Designing a nanobody against a HEPN domain protein

The nanobody covers a mostly helical surface on its target, the SAV-6107-like HEPN domain-containing protein from Gemmatimonadota. Acidic and nonpolar side chains line these helices, and beside them lies a short loop with lysines in and around it.

Target sequence: MPSKSAPRPPAPSDHPVRDAADALCRAAQESSHQHDRLARVLKHGLDDLELEGVAEVVDLCDGILVKATARYEMVAADGRARDEAWWRAANALWMAAREYCRRHAQSDAVATRLKKHGTKELSEISVEYELELSARMALRQALAGYLAIRPEAA

Starting nanobody: QVQLQESGGGLVQAGGSLRLSCAASGNIGSNSIMGWYRQAPGKEREFVASITYGGNTNYADSVKGRFTISRDNAKNTVYLQMNSLKPEDTAVYYCAVGRILGGGSLAFLLYWGQGTQVTVSS

Backbone model:
């Protein structure tokens, strides 16, 4: 939970739900940036060490996103329903992040199963990839929507 | 960069045996799955066998008991021992390597060989 700290100036940003939404925004931005970097390396760069290093950073950023998504959910559960544009944008961001995190967890489970047991069909990965990709694109849209309302969260 | 080189294909009479090999150059990692697919003329490519780095195998029902997949992790090489060959096993056999990067990552890299012809005459 964010805390009230003196001598921090009074501001609308002292709201715990807003602080959690801003943290979620930053986690989503970094996840999006690192996925873009991974896509470029897969397309153009073939150094195995660079590829493994970028993949590890993506995993770290997605882990942070999972935690920020769970934190927002916990903090927002104490909140009241609101109609303000900021709250709509924050909830849209959270909903998209939650769906991405669900797809990411499913992809992780598939990868774990494949590493241990193998597969009769390599194409099964493309289905999970397409679903996760769709969720990531929705997350990018919701992120843009949140930043349009609250650019200082960047 | 991973490159795959198949060998061991050829012409054999029904009932005979062949052993296919596929050497991977480059780093395929300890999370790799190696396998074989085949494609007969006018048909879609179909799964034959796969093996994980730890040695777990999967086989298509049509080849169980006749084909054995194995791998040598030190040589980054996968083998397919094909016994009791039938004319319906005639196809181009493709080596495949799947490499999973990171835990649960979507960075799944799939590499294919150029294929080796297996022809089983009656």
């Amino acid at each position: 939970m964010p805390s009230k700290s003196a001598p921090r100036p009074p501001a609308p940003s002292d709201h715990p739900v807003r602080d959690a939404a801003d943290a979620l925004c930053r986690a989503a931005q970094e996840s999006s940036h690192q996925h873009d970097r991974l896509a470029r390396v897969l397309k153009h760069g073939l150094d195995d060490l660079e590829l493994e290093g970028v993949a590890e950073v993506v995993d770290l950023c997605d882990g942070i996103l999972v935690k920020a998504t769970a934190r927002y959910e916990m903090v927002a559960a104490d909140g009241r329903a609101r109609d303000e544009a900021w709250w709509r944008a924050a909830n849209a961001l959270w909903m998209a992040a939650r769906e991405y995190c669900r797809r990411h967890a499913q992809s992780d489970a598939v990868a774990t199963r494949l590493k241990k047991h193998g597969t009769k069909e390599l194409s099964e990965i493309s289905v999970e990839y397409e679903l996760e990709l769709s969720a990531r694109m929705a997350l990018r849209q919701a992120l843009a929507g949140y930043l349009a309302i609250r650019p200082e969260a960047a | 960069q991973v490159q795959l080189q198949e060998s061991g294909g050829g012409l054999v009479q029904a009932g005979g045996s062949l052993r296919l090999s596929c050497a991977a150059s480059g780093n395929i990692g300890s999370n790799s799955i190696m396998g074989w697919y085949r494609q007969a003329p006018g048909k879609e490519r179909e799964f034959v066998a796969s093996i994980t780095y730890g040695g777990n195998t999967n086989y298509a029902d049509s080849v169980k008991g006749r084909f054995t997949i194995s791998r040598d992790n030190a040589k980054n090489t996968v083998y397919l021992q094909m016994n009791s060959l039938k004319p319906e096993d005639t196809a181009v056999y493709y080596c495949a390597v799947g490499r999973i990067l990171g835990g649960g990552s979507l960075a799944f890299l799939l590499y294919w060989g150029q294929g080796t012809q297996v022809t089983v005459s009656s």

Numbering is sequential along each chain. All structures and binding effects here come from computed models, and none is measured. At the start, the nanobody's CDR2 and nearby framework meet target residues K116 to L122, while CDR3 lies across the helices. Each mutant is compared with its parent, the best design so far.

Binder N56, in CDR2, hydrogen bonds to the backbone of target K116. What does N56→S do?

Result: The substitution is predicted to be harmless, and the parent stays. Serine keeps the bond and also rests against target H117, so a shorter polar side chain seems able to do the same job.

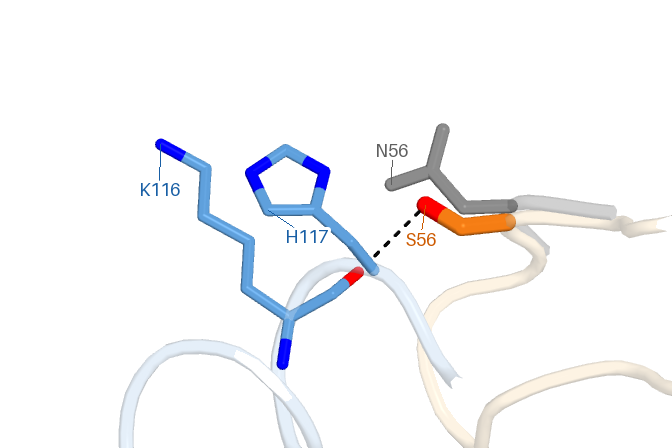
N56→S beside target K116 and H117, with the old side chain gray, the new one orange and target residues blue. These views use one predicted model apiece and draw its polar contacts as dashes; the text follows the consensus of the predictions, so the two can differ.

What if the same asparagine, bonded to the backbone of target K116, becomes leucine, N56→L?

Result: Predicted affinity decreases, and N56 is kept. The model cannot place this mutant reliably, so its contacts offer no explanation, though a leucine side chain cannot form the hydrogen bond that asparagine and serine share.

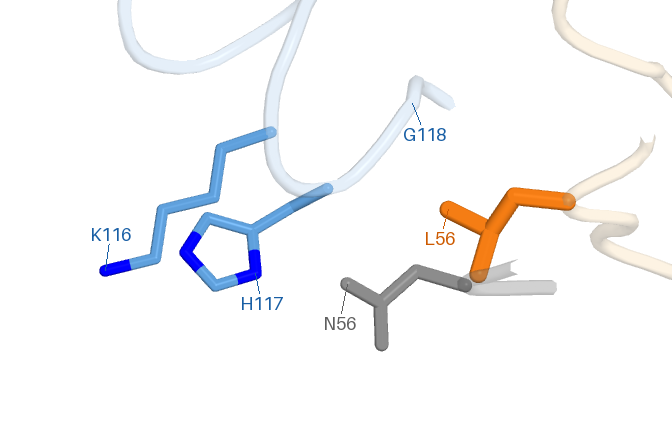
N56→L with target K116, H117 and G118.

In CDR3, binder L110 leans on target L122. How does its isomer fare in L110→I?

Result: By the model, the mutant is about as likely to bind as the parent, which is retained. Isoleucine meets the same target leucine, suggesting that this nonpolar contact tolerates either branching pattern.

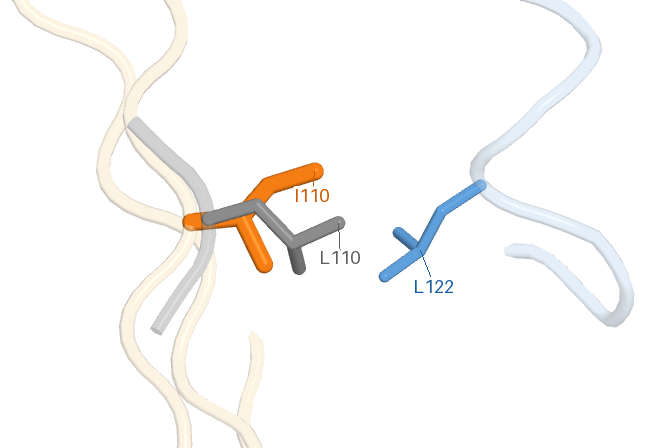
L110→I with target L122.

Binder A96, at the base of CDR3, only grazes target L122. What follows from A96→I?

Result: Predicted affinity hardly moves, and alanine stays. Isoleucine sits against target L122, and binder N58 gains contact with target T119. Several binder residues already surround that leucine, so further cover may add little.

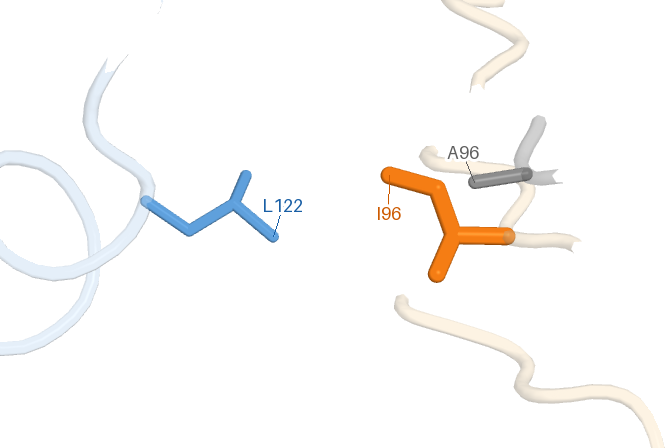
A96→I with target L122.

Binder S105, midway along CDR3, lies just within reach of target L38. What happens with S105→L?

Result: Predicted affinity increases, and this mutant becomes the parent. Leucine settles among target S107, V110, A111, I125 and E128, and its backbone hydrogen bonds to S107. Burying a nonpolar side chain in this partly hydrophobic patch probably helps. Contacts shift elsewhere too: binder I33, T52 and L101 gain packing, while binder S50 loses its bond to the backbone of target T119.

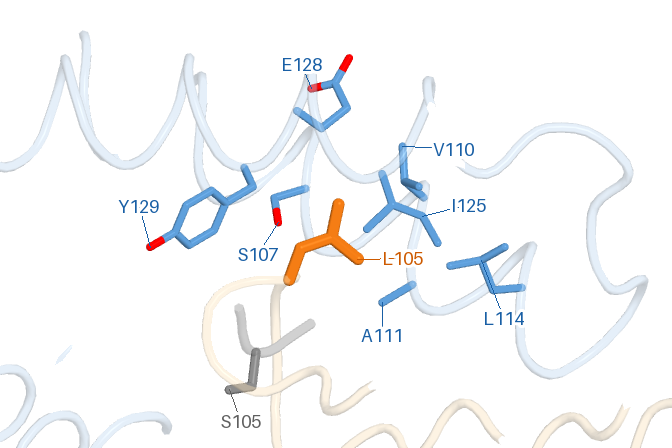
S105→L with target S107, V110, A111, I125 and E128, the old binder superimposed on the new pose.

Binder L105 now lies against the patch around target V110, A111 and I125. Where does L105→T lead?

Result: The mutant is less likely to bind, by the model, so leucine remains. Threonine only brushes a different set of target residues, including H35, H104 and E132, and the bond from binder S50 returns. Like serine, it is probably too small and polar to hold the loop in the patch.

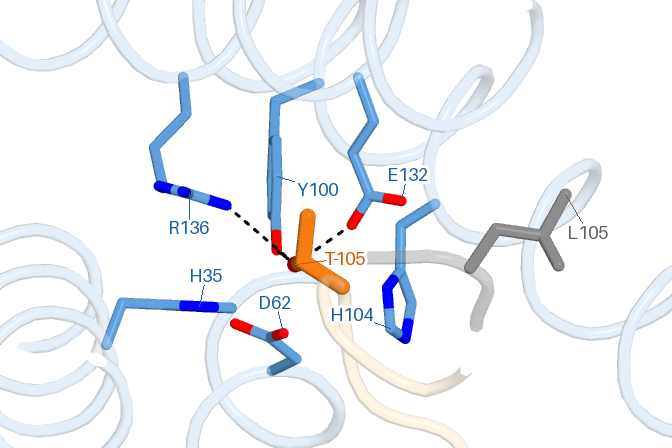
L105→T with target H35, D62, H104, E132 and R136, the old binder superimposed on the new pose.

Next door, binder G104 makes glancing contact with target H104, S107, D108 and A111. What does G104→S bring?

Result: The substitution is predicted to be helpful and is carried forward. Serine hydrogen bonds to target E132. A hydroxyl is a natural partner for a carboxylate, and this bond plausibly outweighs the packing lost at binder I33, T52 and I100.

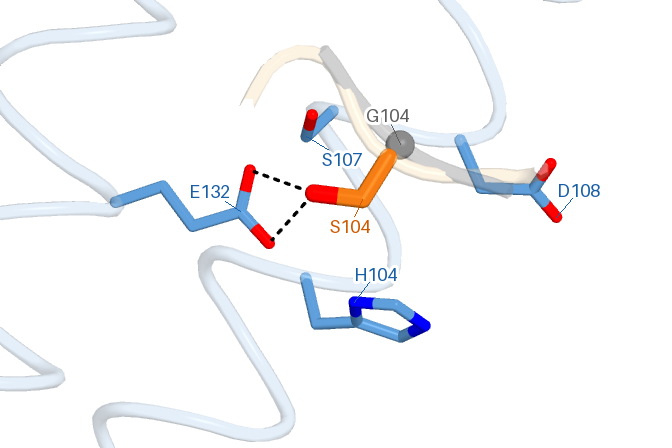
G104→S with target H104, S107, D108 and E132.

Binder G103, also in CDR3, hydrogen bonds through its backbone to target D59. How does G103→K compare?

Result: By the model, this mutant is more likely to bind, and it becomes the parent. Lysine keeps that bond, lies against target D59 and D108, and adds a backbone-to-backbone hydrogen bond with D108. A long, positive side chain probably suits these acidic neighbours, although no salt bridge appears.

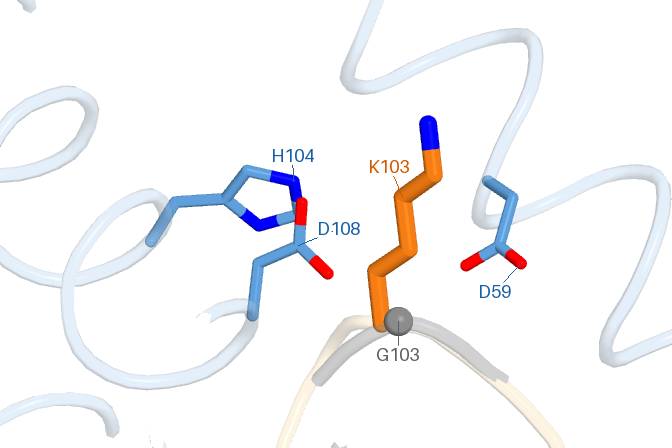
G103→K with target D59, H104 and D108.

Binder G102, in the same loop, scarcely reaches target D59 and A111. What comes of G102→F?

Result: Predicted affinity decreases sharply, and glycine stays. The ring meets target A55 and E56, but binder K103 loses its backbone bonds to target D59 and D108. Making room for the rigid ring may pull the neighbouring backbone off its partners.

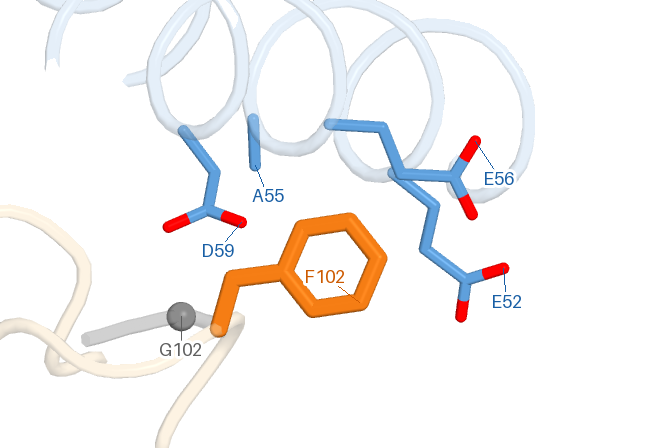
G102→F with target E52, A55, E56 and D59.

Binder S104 offers a hydrogen bond to target E132. What is the effect of S104→W?

Result: The substitution is predicted to be very harmful and is dropped. Tryptophan presses against target D59 and H104, but the serine's bond is gone, as are backbone bonds from binder K103 to target D108 and from binder L105 to target E132. The site appears to suit a small hydrogen bond donor far better than a bulky ring.

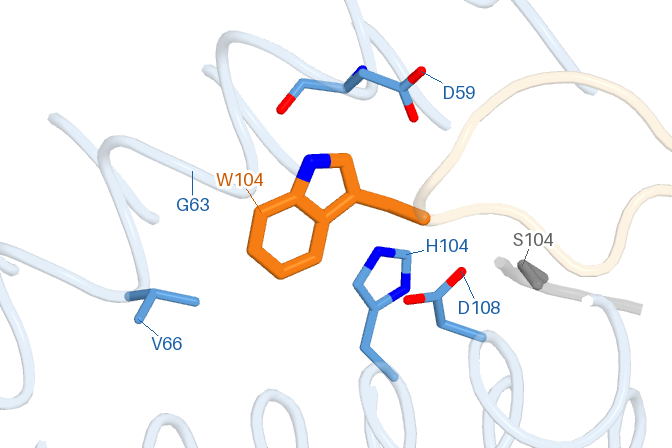
S104→W with target D59, G63, V66, H104 and D108, the old binder superimposed on the new pose.

Binder K103 touches target D59 and D108 and bonds to both through its backbone. What about K103→R?

Result: Predicted affinity is essentially unchanged, so lysine is kept. Arginine reproduces the same contacts, suggesting that either long, basic side chain serves here.

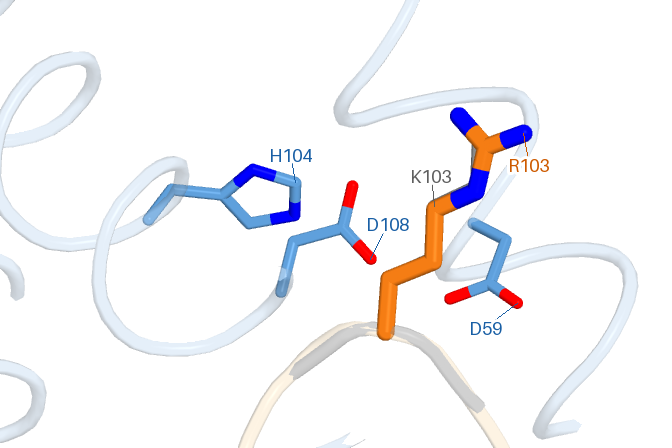
K103→R with target D59, H104 and D108.

In CDR2, the parent's S50 hydrogen bonds to the backbone of target T119. How does S50→K turn out?

Result: The mutant is far less likely to bind, by the model, and serine remains. Lysine stretches along target H117, G118 and T119 and bonds to the H117 backbone. Binder N58 loses its own bond there, and both it and binder Y59 lose their hold on target K120. The long side chain seems to displace an existing network.

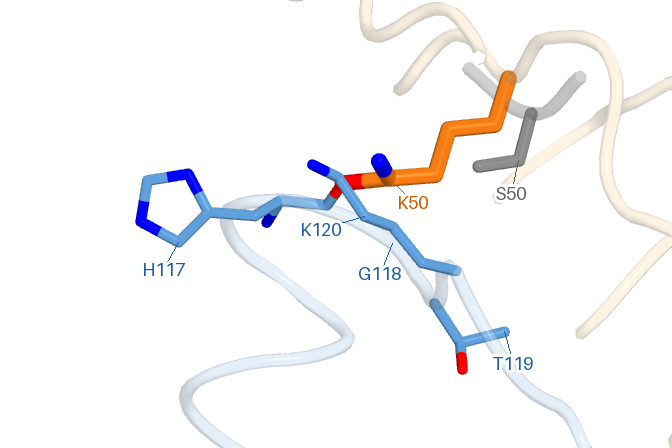
S50→K with target H117, G118, T119 and K120.

Binder L106, in CDR3, nestles among target H35, Y129, E132 and L133. What does L106→Q change?

Result: Predicted affinity decreases, and the parent stands. Glutamine keeps most of these neighbours and bonds to the backbone of target Y129, but no longer touches L133. Binder K103 also loses its backbone bond to target D108. The new hydrogen bond probably cannot repay the loss of nonpolar packing.

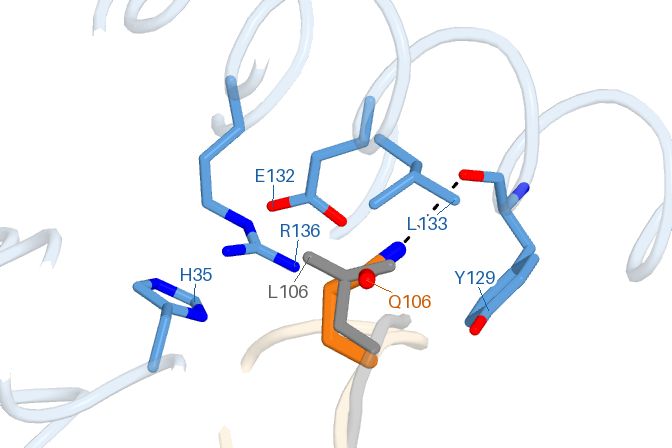
L106→Q with target H35, Y129, E132, L133 and R136.

Binder G102 still makes only faint contact with target D59 and A111. What happens with G102→I?

Result: This substitution is predicted to be harmless, but is not carried forward. Isoleucine contacts target A55, V58 and D59. Binder K103 trades its backbone bond with target D108 for one with H104, and binder R99 loses its salt bridge to target E52. Gains and losses may cancel. Unlike phenylalanine, isoleucine spares the bond from binder K103 to target D59.

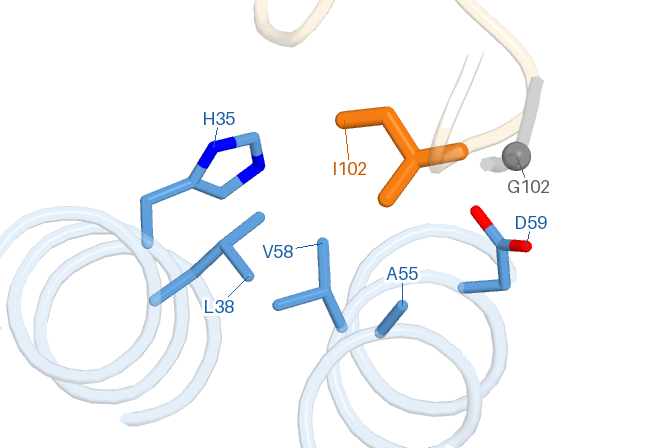
G102→I with target H35, L38, A55, V58 and D59.

In CDR1, binder N27 rests on target D48 and bonds to it through the backbone. How does N27→S fare?

Result: The model finds binding about equally likely, and asparagine stays. Serine preserves both interactions, presumably because a backbone bond asks little of the side chain.

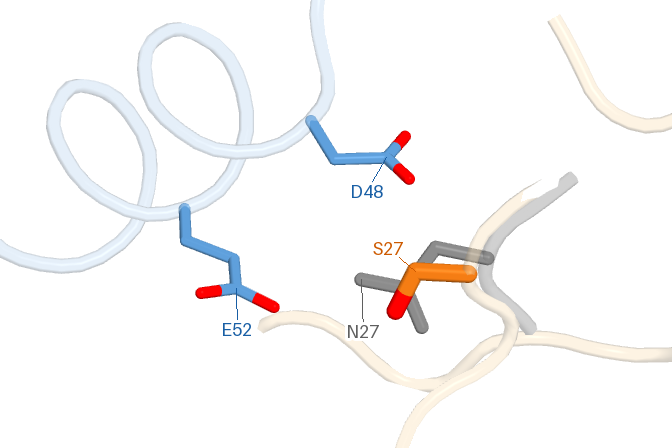
N27→S with target D48 and E52.

Binder F108, in CDR3, lays its ring against target I125. What follows from F108→E?

Result: Predicted affinity decreases greatly, so phenylalanine is retained. Glutamate bonds to target S126 and touches Y129, but leaves I125 and sits near the negative E130. Binder K103 and S104 lose their bonds to target D108 and E132, respectively. Charge repulsion and lost hydrophobic contact probably unsettle the loop together.

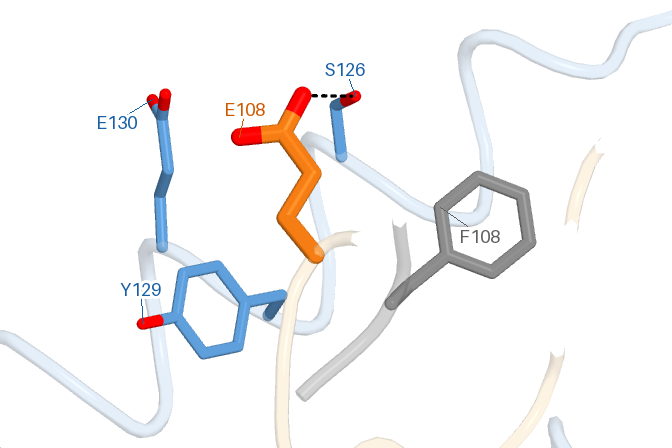
F108→E with target S126, Y129 and E130, the old binder superimposed on the new pose.

The best design overall combines S105→L, G104→S and G103→K, and by the model it is far more likely to bind than the starting nanobody, with a confidently predicted interface.

Final nanobody: QVQLQESGGGLVQAGGSLRLSCAASGNIGSNSIMGWYRQAPGKEREFVASITYGGNTNYADSVKGRFTISRDNAKNTVYLQMNSLKPEDTAVYYCAVGRILGKSLLAFLLYWGQGTQVTVSS

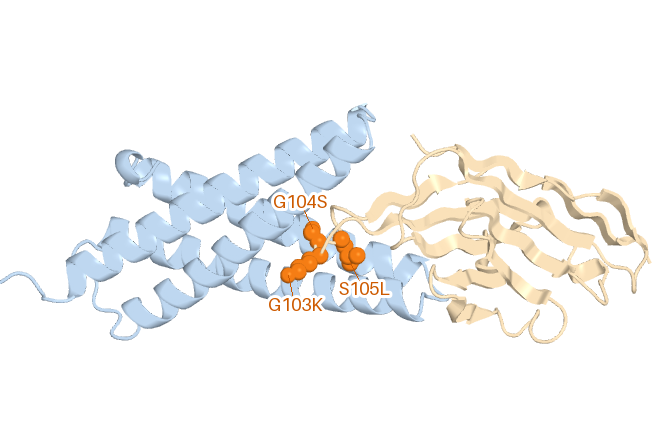
The whole final complex, with the target pale blue, the binder pale orange and side chains that differ from the start as orange spheres.

What, then, does this target want from a binder? The predictions favor a CDR3 that matches the mixed chemistry of the helices: lysine or arginine at 103 beside target D59 and D108, and a small donor such as serine at 104 for target E132. They favor nonpolar side chains at binder 105, 106 and 108, against target V110, L133 and I125 respectively. Binder R99 adds salt bridges to target D48 and E52, though no substitution tests it.

In CDR2, the predictions favor compact polar residues at 50 and 56, which join binder N58 in bonding to the target's backbone from K116 to T119. They allow modest changes at binder 27, 96 and 110. They disfavor aromatic bulk at binder 102 or 104, lysine at 50, leucine at 56, polar replacements at 105 or 106, and negative charge at 108. Throughout, a new contact has to be weighed against those it costs the rest of the binder.